Antibody variants against a RelE/ParE family toxin

The target is a type II toxin-antitoxin system RelE/ParE family toxin: MPRLIVTERAVEGLERCRRFLSRKAPEAARRAAQIISQQLLHLEKTPAIGRPVDGPPELRELVIPFGDSGYVALYLHDTNDDTVYVLAFRHQHEAGY

The starting antibody Fv, with heavy (H:) and light (L:) chains each numbered sequentially: VH: QVQLVQSGAEVKKPGASVKVSCKASGYTFDDYYMHWVRQAPGQGLEWMGYIYFLMSLPNYHQNFKDRVTMTRDTSISTAYMELSRLRSDDTAVYYCAREAASDEYGNALAPWGQGTTVTVSS VL: DIVMSQSPSSLSASVGDRVTITCKSSQSLLDSDYGDNLLAWYQQKPGKSPKLLIYWASTRASGVPDRFSGSGSGTDFTLTISSLQPEDFATYYCQQTGFKPTFGQGTKLEIK

Backbone model:
């Protein structure tokens, strides 16, 4: 089972999303944090679950539904060291990572 | 009442490791980040890092990233900070501090643990 | 890292005085989404852990006396104690509360 590493850039995205939702809807922010965590940890079990994206062949996006929208995690599974790297994180309505 | 209670003082030799515990009560441990901040004698506060509770996701200051490990045990609501390859200038009081929610105190640190004195000497 | 610079490093004042401590950040602390400044102030008495005084630059934490106030925006911030009391003898720290928090070096307030 691959280990999961969340990069500094992905932590920045996670923090941005958390702080935005926390100010708007604190109870929803707590629920979103739980769902995001569950979905990211699921990559340890099923690293190929996200959709492929342009770039390295291992590069994928995990779409995480929440309410009327959701979040997107950019990740890859490096099979050489059996590690899933979460590279970036954003809300679906953001222009990019 | 929200409380953070830390493990007792430690005396270590250079090259050893220290592991400080921080037991939380009075809130849902899994919902909050835990920060570690140290203070050398007569000096200011130095942020060391935090751990994101749900995924054991740490974020370390660059000055510590090669020597610090921050972990948690959610079953006993306890955070840990381990600092390895200790030097005499690691002598300090080590604090755990909870990051308050944005709607509570704007992500400021409250409360703080009572501090754990770590002395590194020959 | 965002560098937080406090001034002065120390000062002496008498009970009843108005005291002002400044904090400058190397980058703007204004949150672009909500317009809040990501800045906190802490009080630390000798031998004790820090205590939160002010968050969002100007909002008092629960239980903090009215004589403590914060102001400023962007990169320049001020903590004011309007009428100094004997229990205010302490060191004061500013902190940016954003990603990878950083602290000012502290301001030691001594009572004459």
């Amino acid at each position: 089972m691959p280990r999961l590493i969340v990069t500094e850039r992905a932590v920045e995205g996670l923090e941005r999303c958390r702080r935005f939702l926390s100010r708007k809807a604190p109870e929803a922010a707590r629920r979103a944090a739980q769902i995001i965590s569950q979905q990211l940890l699921h990559l340890e079990k099923t690293p190929a679950i996200g959709r492929p994206v342009d770039g390295p062949p291992e590069l994928r996006e995990l779409v995480i539904p929440f309410g009327d929208s959701g979040y997107v995690a950019l990740y890859l599974h490096d099979t050489n060291d059996d590690t899933v790297y979460v590279l970036a994180f954003r809300h679906q309505h953001e222009a990019g990572y | 009442q929200v409380q953070l209670v830390q493990s007792g003082a430690e005396v270590k030799k250079p090259g050893a490791s220290v592991k400080v515990s921080c037991k939380a009560s009075g809130y849902t441990f899994d919902d909050y980040y835990m920060h570690w901040v140290r203070q050398a004698p007569g000096q200011g506060l130095e942020w060391m890092g935090y751990i994101y509770f749900l995924m054991s996701l740490p974020n370390y200051h660059q000055n510590f990233k090669d020597r610090v490990t921050m972990t948690r045990d959610t079953s006993i609501s306890t955070a840990y900070m381990e600092l390895s390859r200790l030097r005499s200038d690691d002598t300090a009081v080590y604090y755990c501090a909870r990051e308050a929610a944005s709607d509570e105190y704007g992500n400021a640190l409250a409360p703080w643990g009572q501090g754990t004195t770590v002395t590194v000497s020959s | 890292d965002i560098v937080m610079s406090q001034s002065p490093s120390s000062l002496s004042a008498s009970v009843g005085d108005r005291v002002t401590i400044t904090c400058k950040s190397s980058q703007s602390l204004l949150d672009s989404d909500y317009g809040d400044n990501l800045l906190a102030w802490y009080q630390q008495k000798p031998g004790k852990s820090p205590k939160l005084l002010i968050y969002w630059a100007s909002t008092r934490a629960s239980g903090v006396p009215d004589r403590f106030s914060g102001s400023g925006s962007g990169t320049d911030f001020t903590l004011t104690i309007s009428s100094l009391q004997p229990e205010d003898f302490a060191t004061y720290y500013c902190q940016q509360t954003g990603f990878k928090p950083t602290f000012g070096q502290g301001t030691k307030l001594e009572i004459k």

Nothing here was measured: structures and binding effects alike are computational predictions.

L:Y34, in CDR-L1, rests against target F20 and R23 and hydrogen-bonds to the backbone of F20 and K24. Could L:Y34N boost affinity? Yes, it is predicted to, and this variant becomes the current lead. Asparagine keeps only the R23 contact, while H:D103 gains a salt bridge to target R30. A smaller residue may let the loops settle more comfortably.

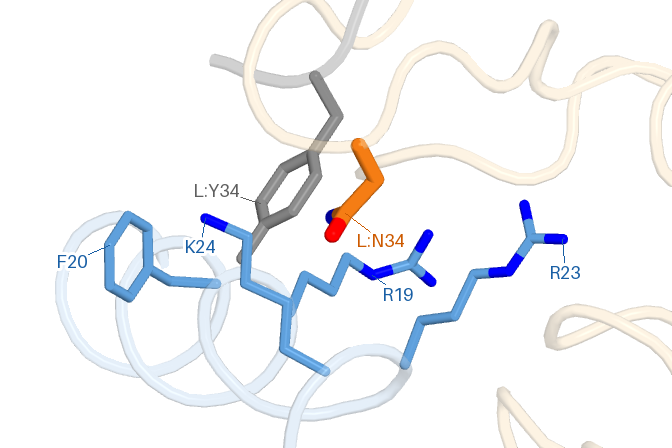
L:Y34N near target R19, F20, R23 and K24, with the old side chain gray, the new one orange and target residues blue. Only one of the repeated predictions is pictured each time, with dashes for its possible hydrogen bonds; the description keeps to bonds found in a majority of the models.

L:G98, in CDR-L3, grazes target R19. Is there any binding penalty from L:G98N? Yes, a penalty is predicted, so glycine stays. Asparagine makes the same marginal contact, which leaves the loss unexplained, though the loop may need glycine's flexibility.

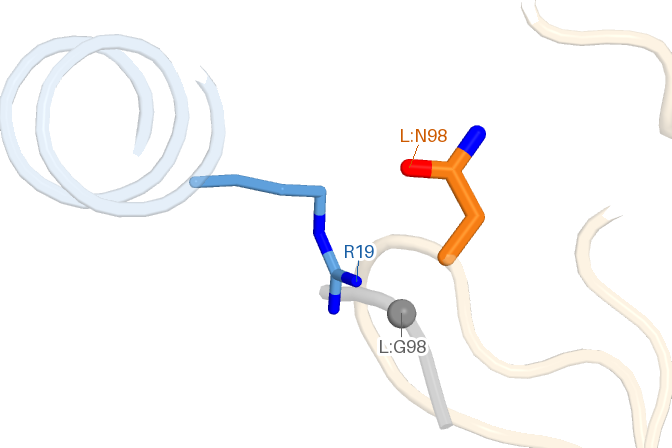
L:G98N beside target R19.

L:D33, in CDR-L1, lies against target F20. Does L:D33S compromise binding relative to the current lead? Yes, predicted binding suffers badly, and the change is dropped. The variant cannot be placed reliably on the target, so there are no contacts to explain why.

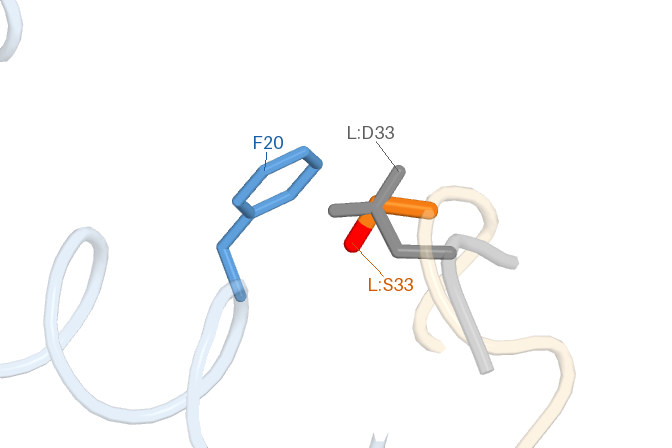
L:D33S beside target F20.

H:S102, in CDR-H3, sits against target S22. Is H:S102A favourable or unfavourable for binding? Neither; it looks neutral in the prediction, and serine stays. Alanine only brushes target R23, suggesting that the hydroxyl and the S22 contact contribute little.

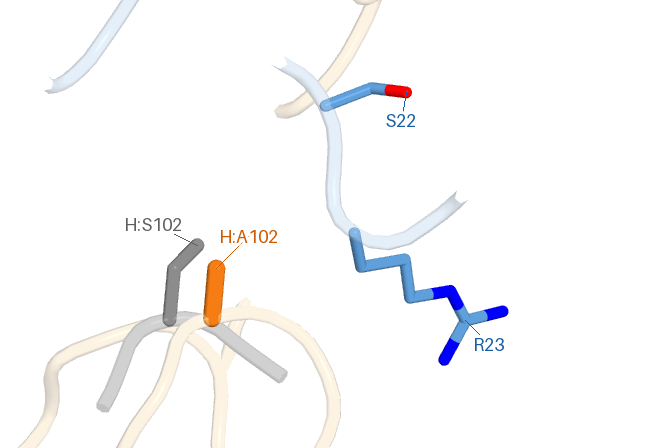
H:S102A near target S22 and R23.

H:D31, in CDR-H1, just reaches target Q34. Could H:D31Y boost affinity? No, it is expected to reduce binding sharply, so aspartate remains. No dependable bound arrangement emerges. Added bulk or the loss of negative charge near target R30 could be responsible, but the faint original contact does not explain so large an effect.

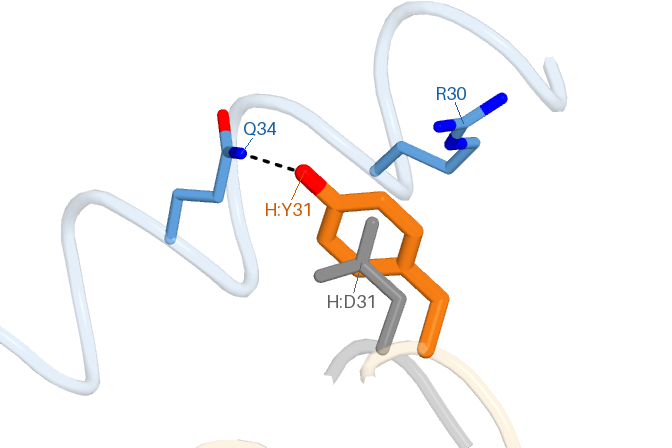
H:D31Y near target R30 and Q34.

L:N34, in the current lead's CDR-L1, leans on target R23. Any binding penalty from L:N34Q? Yes, there is a computed penalty, and asparagine is kept. Glutamine adds a hydrogen bond to R23, and the salt bridge to target R30 passes from H:D103 to H:D31. However, H:L57 loses target V11 and L:D33 loses target F20. Like tyrosine, glutamine may reach too far to let the rest of the interface fit well.

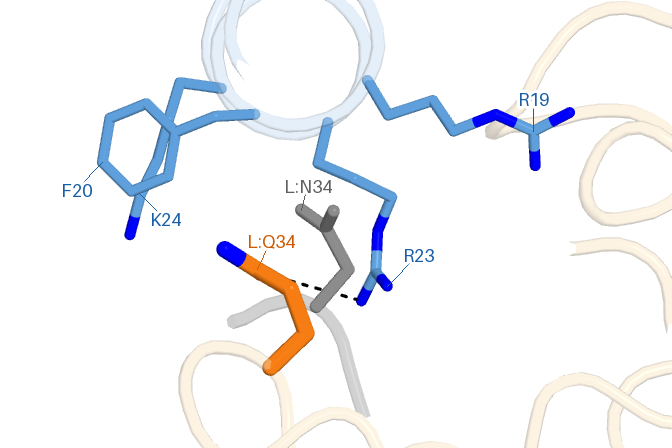
L:N34Q near target R19, F20, R23 and K24.

H:Y33, in CDR-H1, lies against target R18 and hydrogen-bonds to it. Does H:Y33N compromise binding? No, it is a predicted improvement and joins the current lead. Asparagine hydrogen-bonds to target E15, while H:Y52 gains contact with target V11 and L14, including a hydrogen bond to the L14 backbone. Three links to the target disappear: H:Y50 to E15, H:L54 to Q34 and H:D103 to R30. Removing the ring may let H:Y52 sit closer to the helix, outweighing these losses.

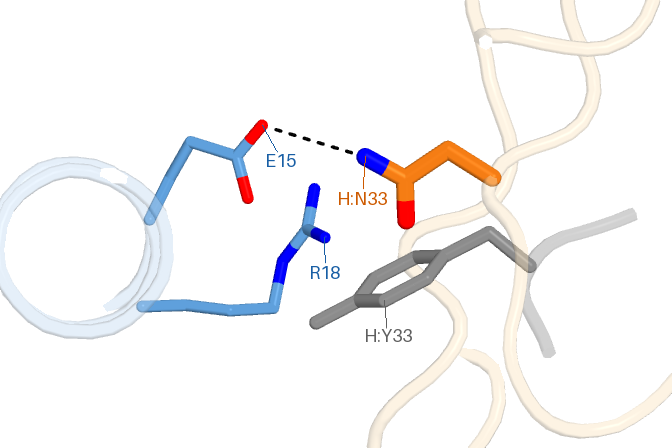
H:Y33N near target E15 and R18.

H:F53, in CDR-H2, presses against target R18 and A33. Is H:F53Q favourable or unfavourable? Neither; modelled binding is about the same, and phenylalanine stays. Glutamine only skims both residues, while H:Y50 regains its hydrogen bond to target E15, perhaps offsetting the lost packing.

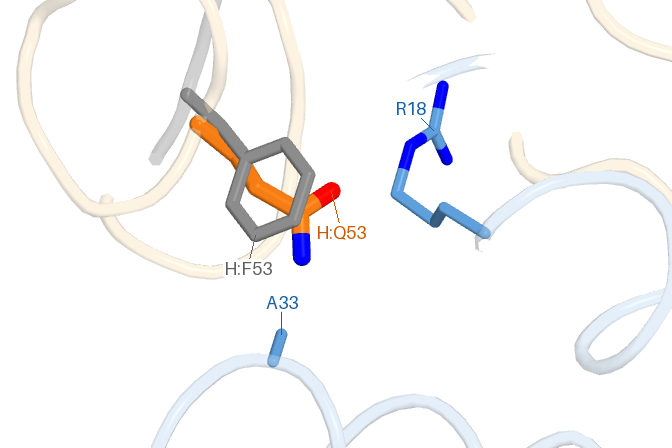
H:F53Q near target R18 and A33.

H:Y52, in CDR-H2, covers target V11, L14 and E15 and hydrogen-bonds to the L14 backbone. Could H:Y52R strengthen binding? No, it is predicted to weaken it and is set aside. Arginine keeps V11 and forms a salt bridge to E15, but gives up L14. H:L54, H:L57 and L:N34 also lose contact with target S37, V11 and R23, respectively. A ring probably suits this partly hydrophobic patch better than a flexible, charged chain.

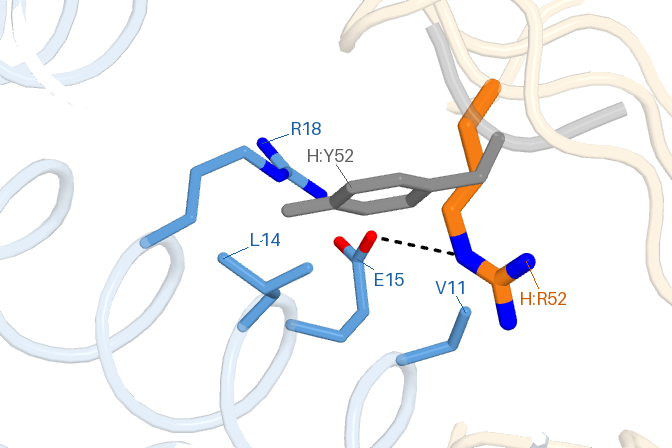
H:Y52R near target V11, L14, E15 and R18.

L:F99, in CDR-L3, rests on target E12 and E15. Any binding penalty from L:F99K? None is predicted, and no bonus either, so the current lead stands. Lysine touches E12 but also approaches the positive charge of target R16. Attraction to the acidic patch and repulsion from the arginine may roughly cancel.

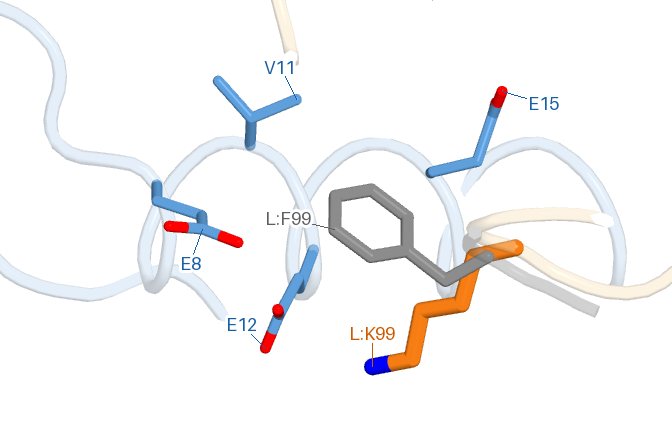
L:F99K near target E8, V11, E12 and E15.

H:N107, in CDR-H3, sits against target R19. Does H:N107D compromise binding relative to the current lead? No, computed binding improves, and the change is carried forward. Aspartate keeps the contact and adds a salt bridge to R19. Elsewhere, H:Y50 engages target E15 and L:F99 reaches target E8, while H:Y52 loses target V11 and its hydrogen bond to L14. The likely benefit is a complementary charge with almost no change in shape.

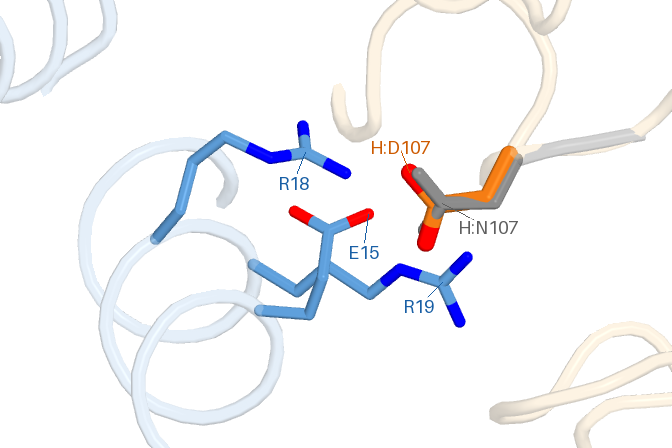
H:N107D near target E15, R18 and R19.

H:N59, in CDR-H2, lightly brushes target E8 and V11. Is H:N59R favourable or unfavourable for binding? Unfavourable, by prediction, so asparagine stays. Arginine lies against both residues and forms salt bridges to target E8 and E12, and H:Y52 regains V11. Yet L:F99 and L:K100 both lose their packing against E8, suggesting that arginine competes for a site the light chain already serves.

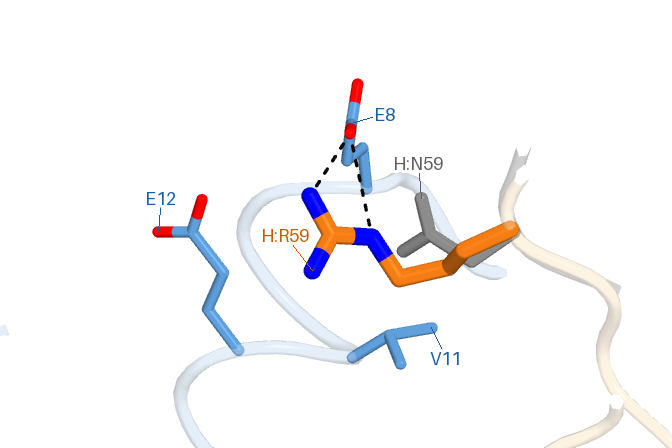
H:N59R near target E8, V11 and E12.

H:E99, in CDR-H3, forms salt bridges to target R18 and R19 but lies near the like charge of target E15. Could H:E99M boost affinity? No, binding is expected to stay level, and glutamate is retained. Methionine hardly reaches E15 and R18. H:S102 and H:D107 gain polar links to R18 while losing some packing, as does H:Y52, and L:D33 comes near acidic target E94. Relief from E15 repulsion and new partners for R18 may balance the losses.

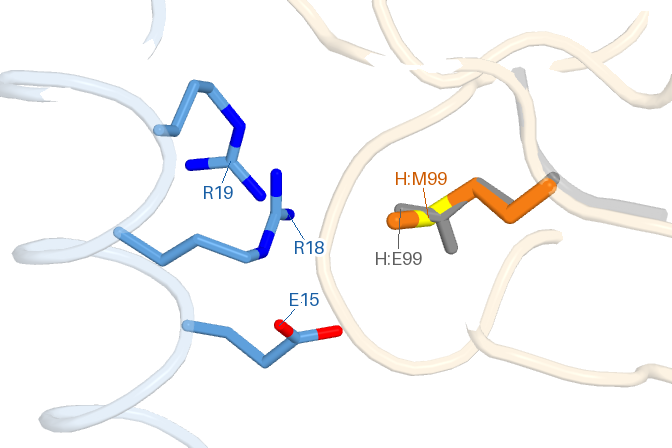
H:E99M near target E15, R18 and R19.

L:F99, in CDR-L3, now spans target E8, V11, E12 and E15. Any binding penalty from L:F99H? Yes, a modelled penalty, so phenylalanine stays. Histidine keeps only E12, and H:D107 loses its salt bridge to target R19, which gains a hydrogen bond to the L:G98 backbone. Since lysine is tolerated here in an earlier lead, the lost bridge may matter more than reduced hydrophobic contact.

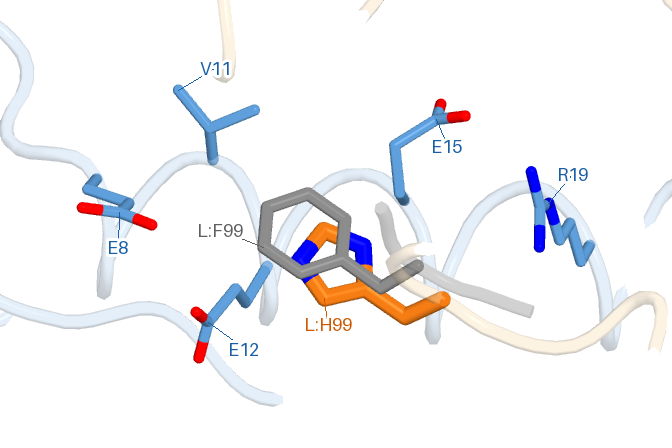
L:F99H near target E8, V11, E12, E15 and R19.

H:A100, in CDR-H3, makes no lasting contact with the target. Does H:A100S compromise binding? No, it is predicted to roughly match the current lead, which is kept. Serine finds no consistent partner either, probably explaining why the added hydroxyl matters little.

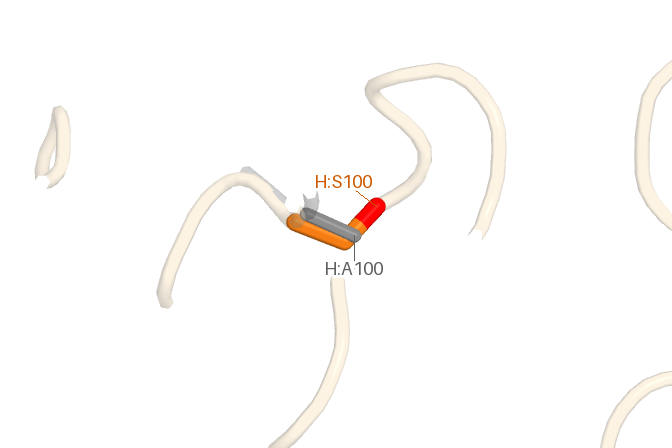
H:A100S, with no target residue close enough to draw.

L:D36, in CDR-L1, forms a salt bridge to target R23. Is L:D36Y favourable or unfavourable for binding? It is computed to be unfavourable, and aspartate remains. Tyrosine makes no persistent target contact, so the likely cost is a charge pair lost with nothing in return.

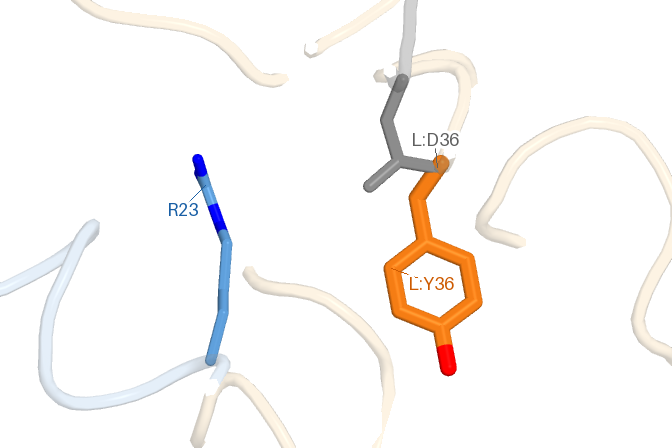
L:D36Y beside target R23.

The best design overall carries L:Y34N, H:Y33N and H:N107D, and is predicted to bind far better than the start: VH: QVQLVQSGAEVKKPGASVKVSCKASGYTFDDYNMHWVRQAPGQGLEWMGYIYFLMSLPNYHQNFKDRVTMTRDTSISTAYMELSRLRSDDTAVYYCAREAASDEYGDALAPWGQGTTVTVSS VL: DIVMSQSPSSLSASVGDRVTITCKSSQSLLDSDNGDNLLAWYQQKPGKSPKLLIYWASTRASGVPDRFSGSGSGTDFTLTISSLQPEDFATYYCQQTGFKPTFGQGTKLEIK

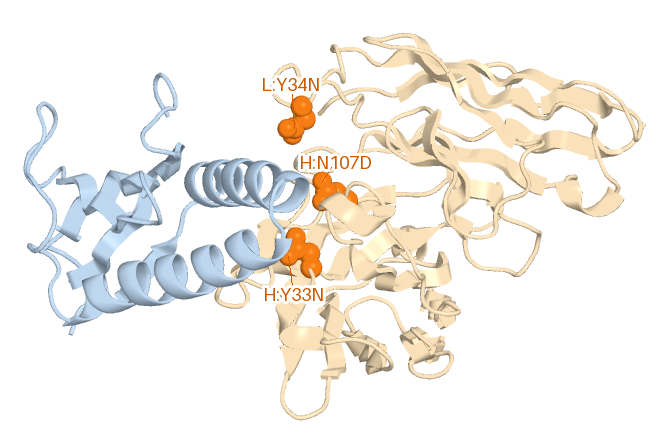
The final complex, with the target pale blue, the binder pale orange and the side chains changed by L:Y34N, H:Y33N and H:N107D as orange spheres.

The predictions favour acidic side chains facing the target's helical arginines, notably H:D107 at R19 and L:D36 at R23. H:E99 also pairs with target R18 and R19, though methionine does about as well. Compact asparagine is preferred over tyrosine at H:33, facing target E15, and over both tyrosine and glutamine at L:34, facing target R23.

CDR-H2 supplies much of the modelled hydrophobic contact. H:Y52 lays its ring across target L14, E15 and R18, with H:Y50 also on E15. H:L54, H:M55 and H:L57, none of them varied here, cover target V6, V11, L14, A33, S37, L40 and L41. L:F99 and L:K100 meet the acidic stretch around target E8.

The predictions also favour keeping L:G98 and, above all, H:D31 and L:D33, despite their modest contacts. They argue against tyrosine at L:36, histidine at L:99, and arginine at H:52 or H:59, where new salt bridges come at the expense of existing packing.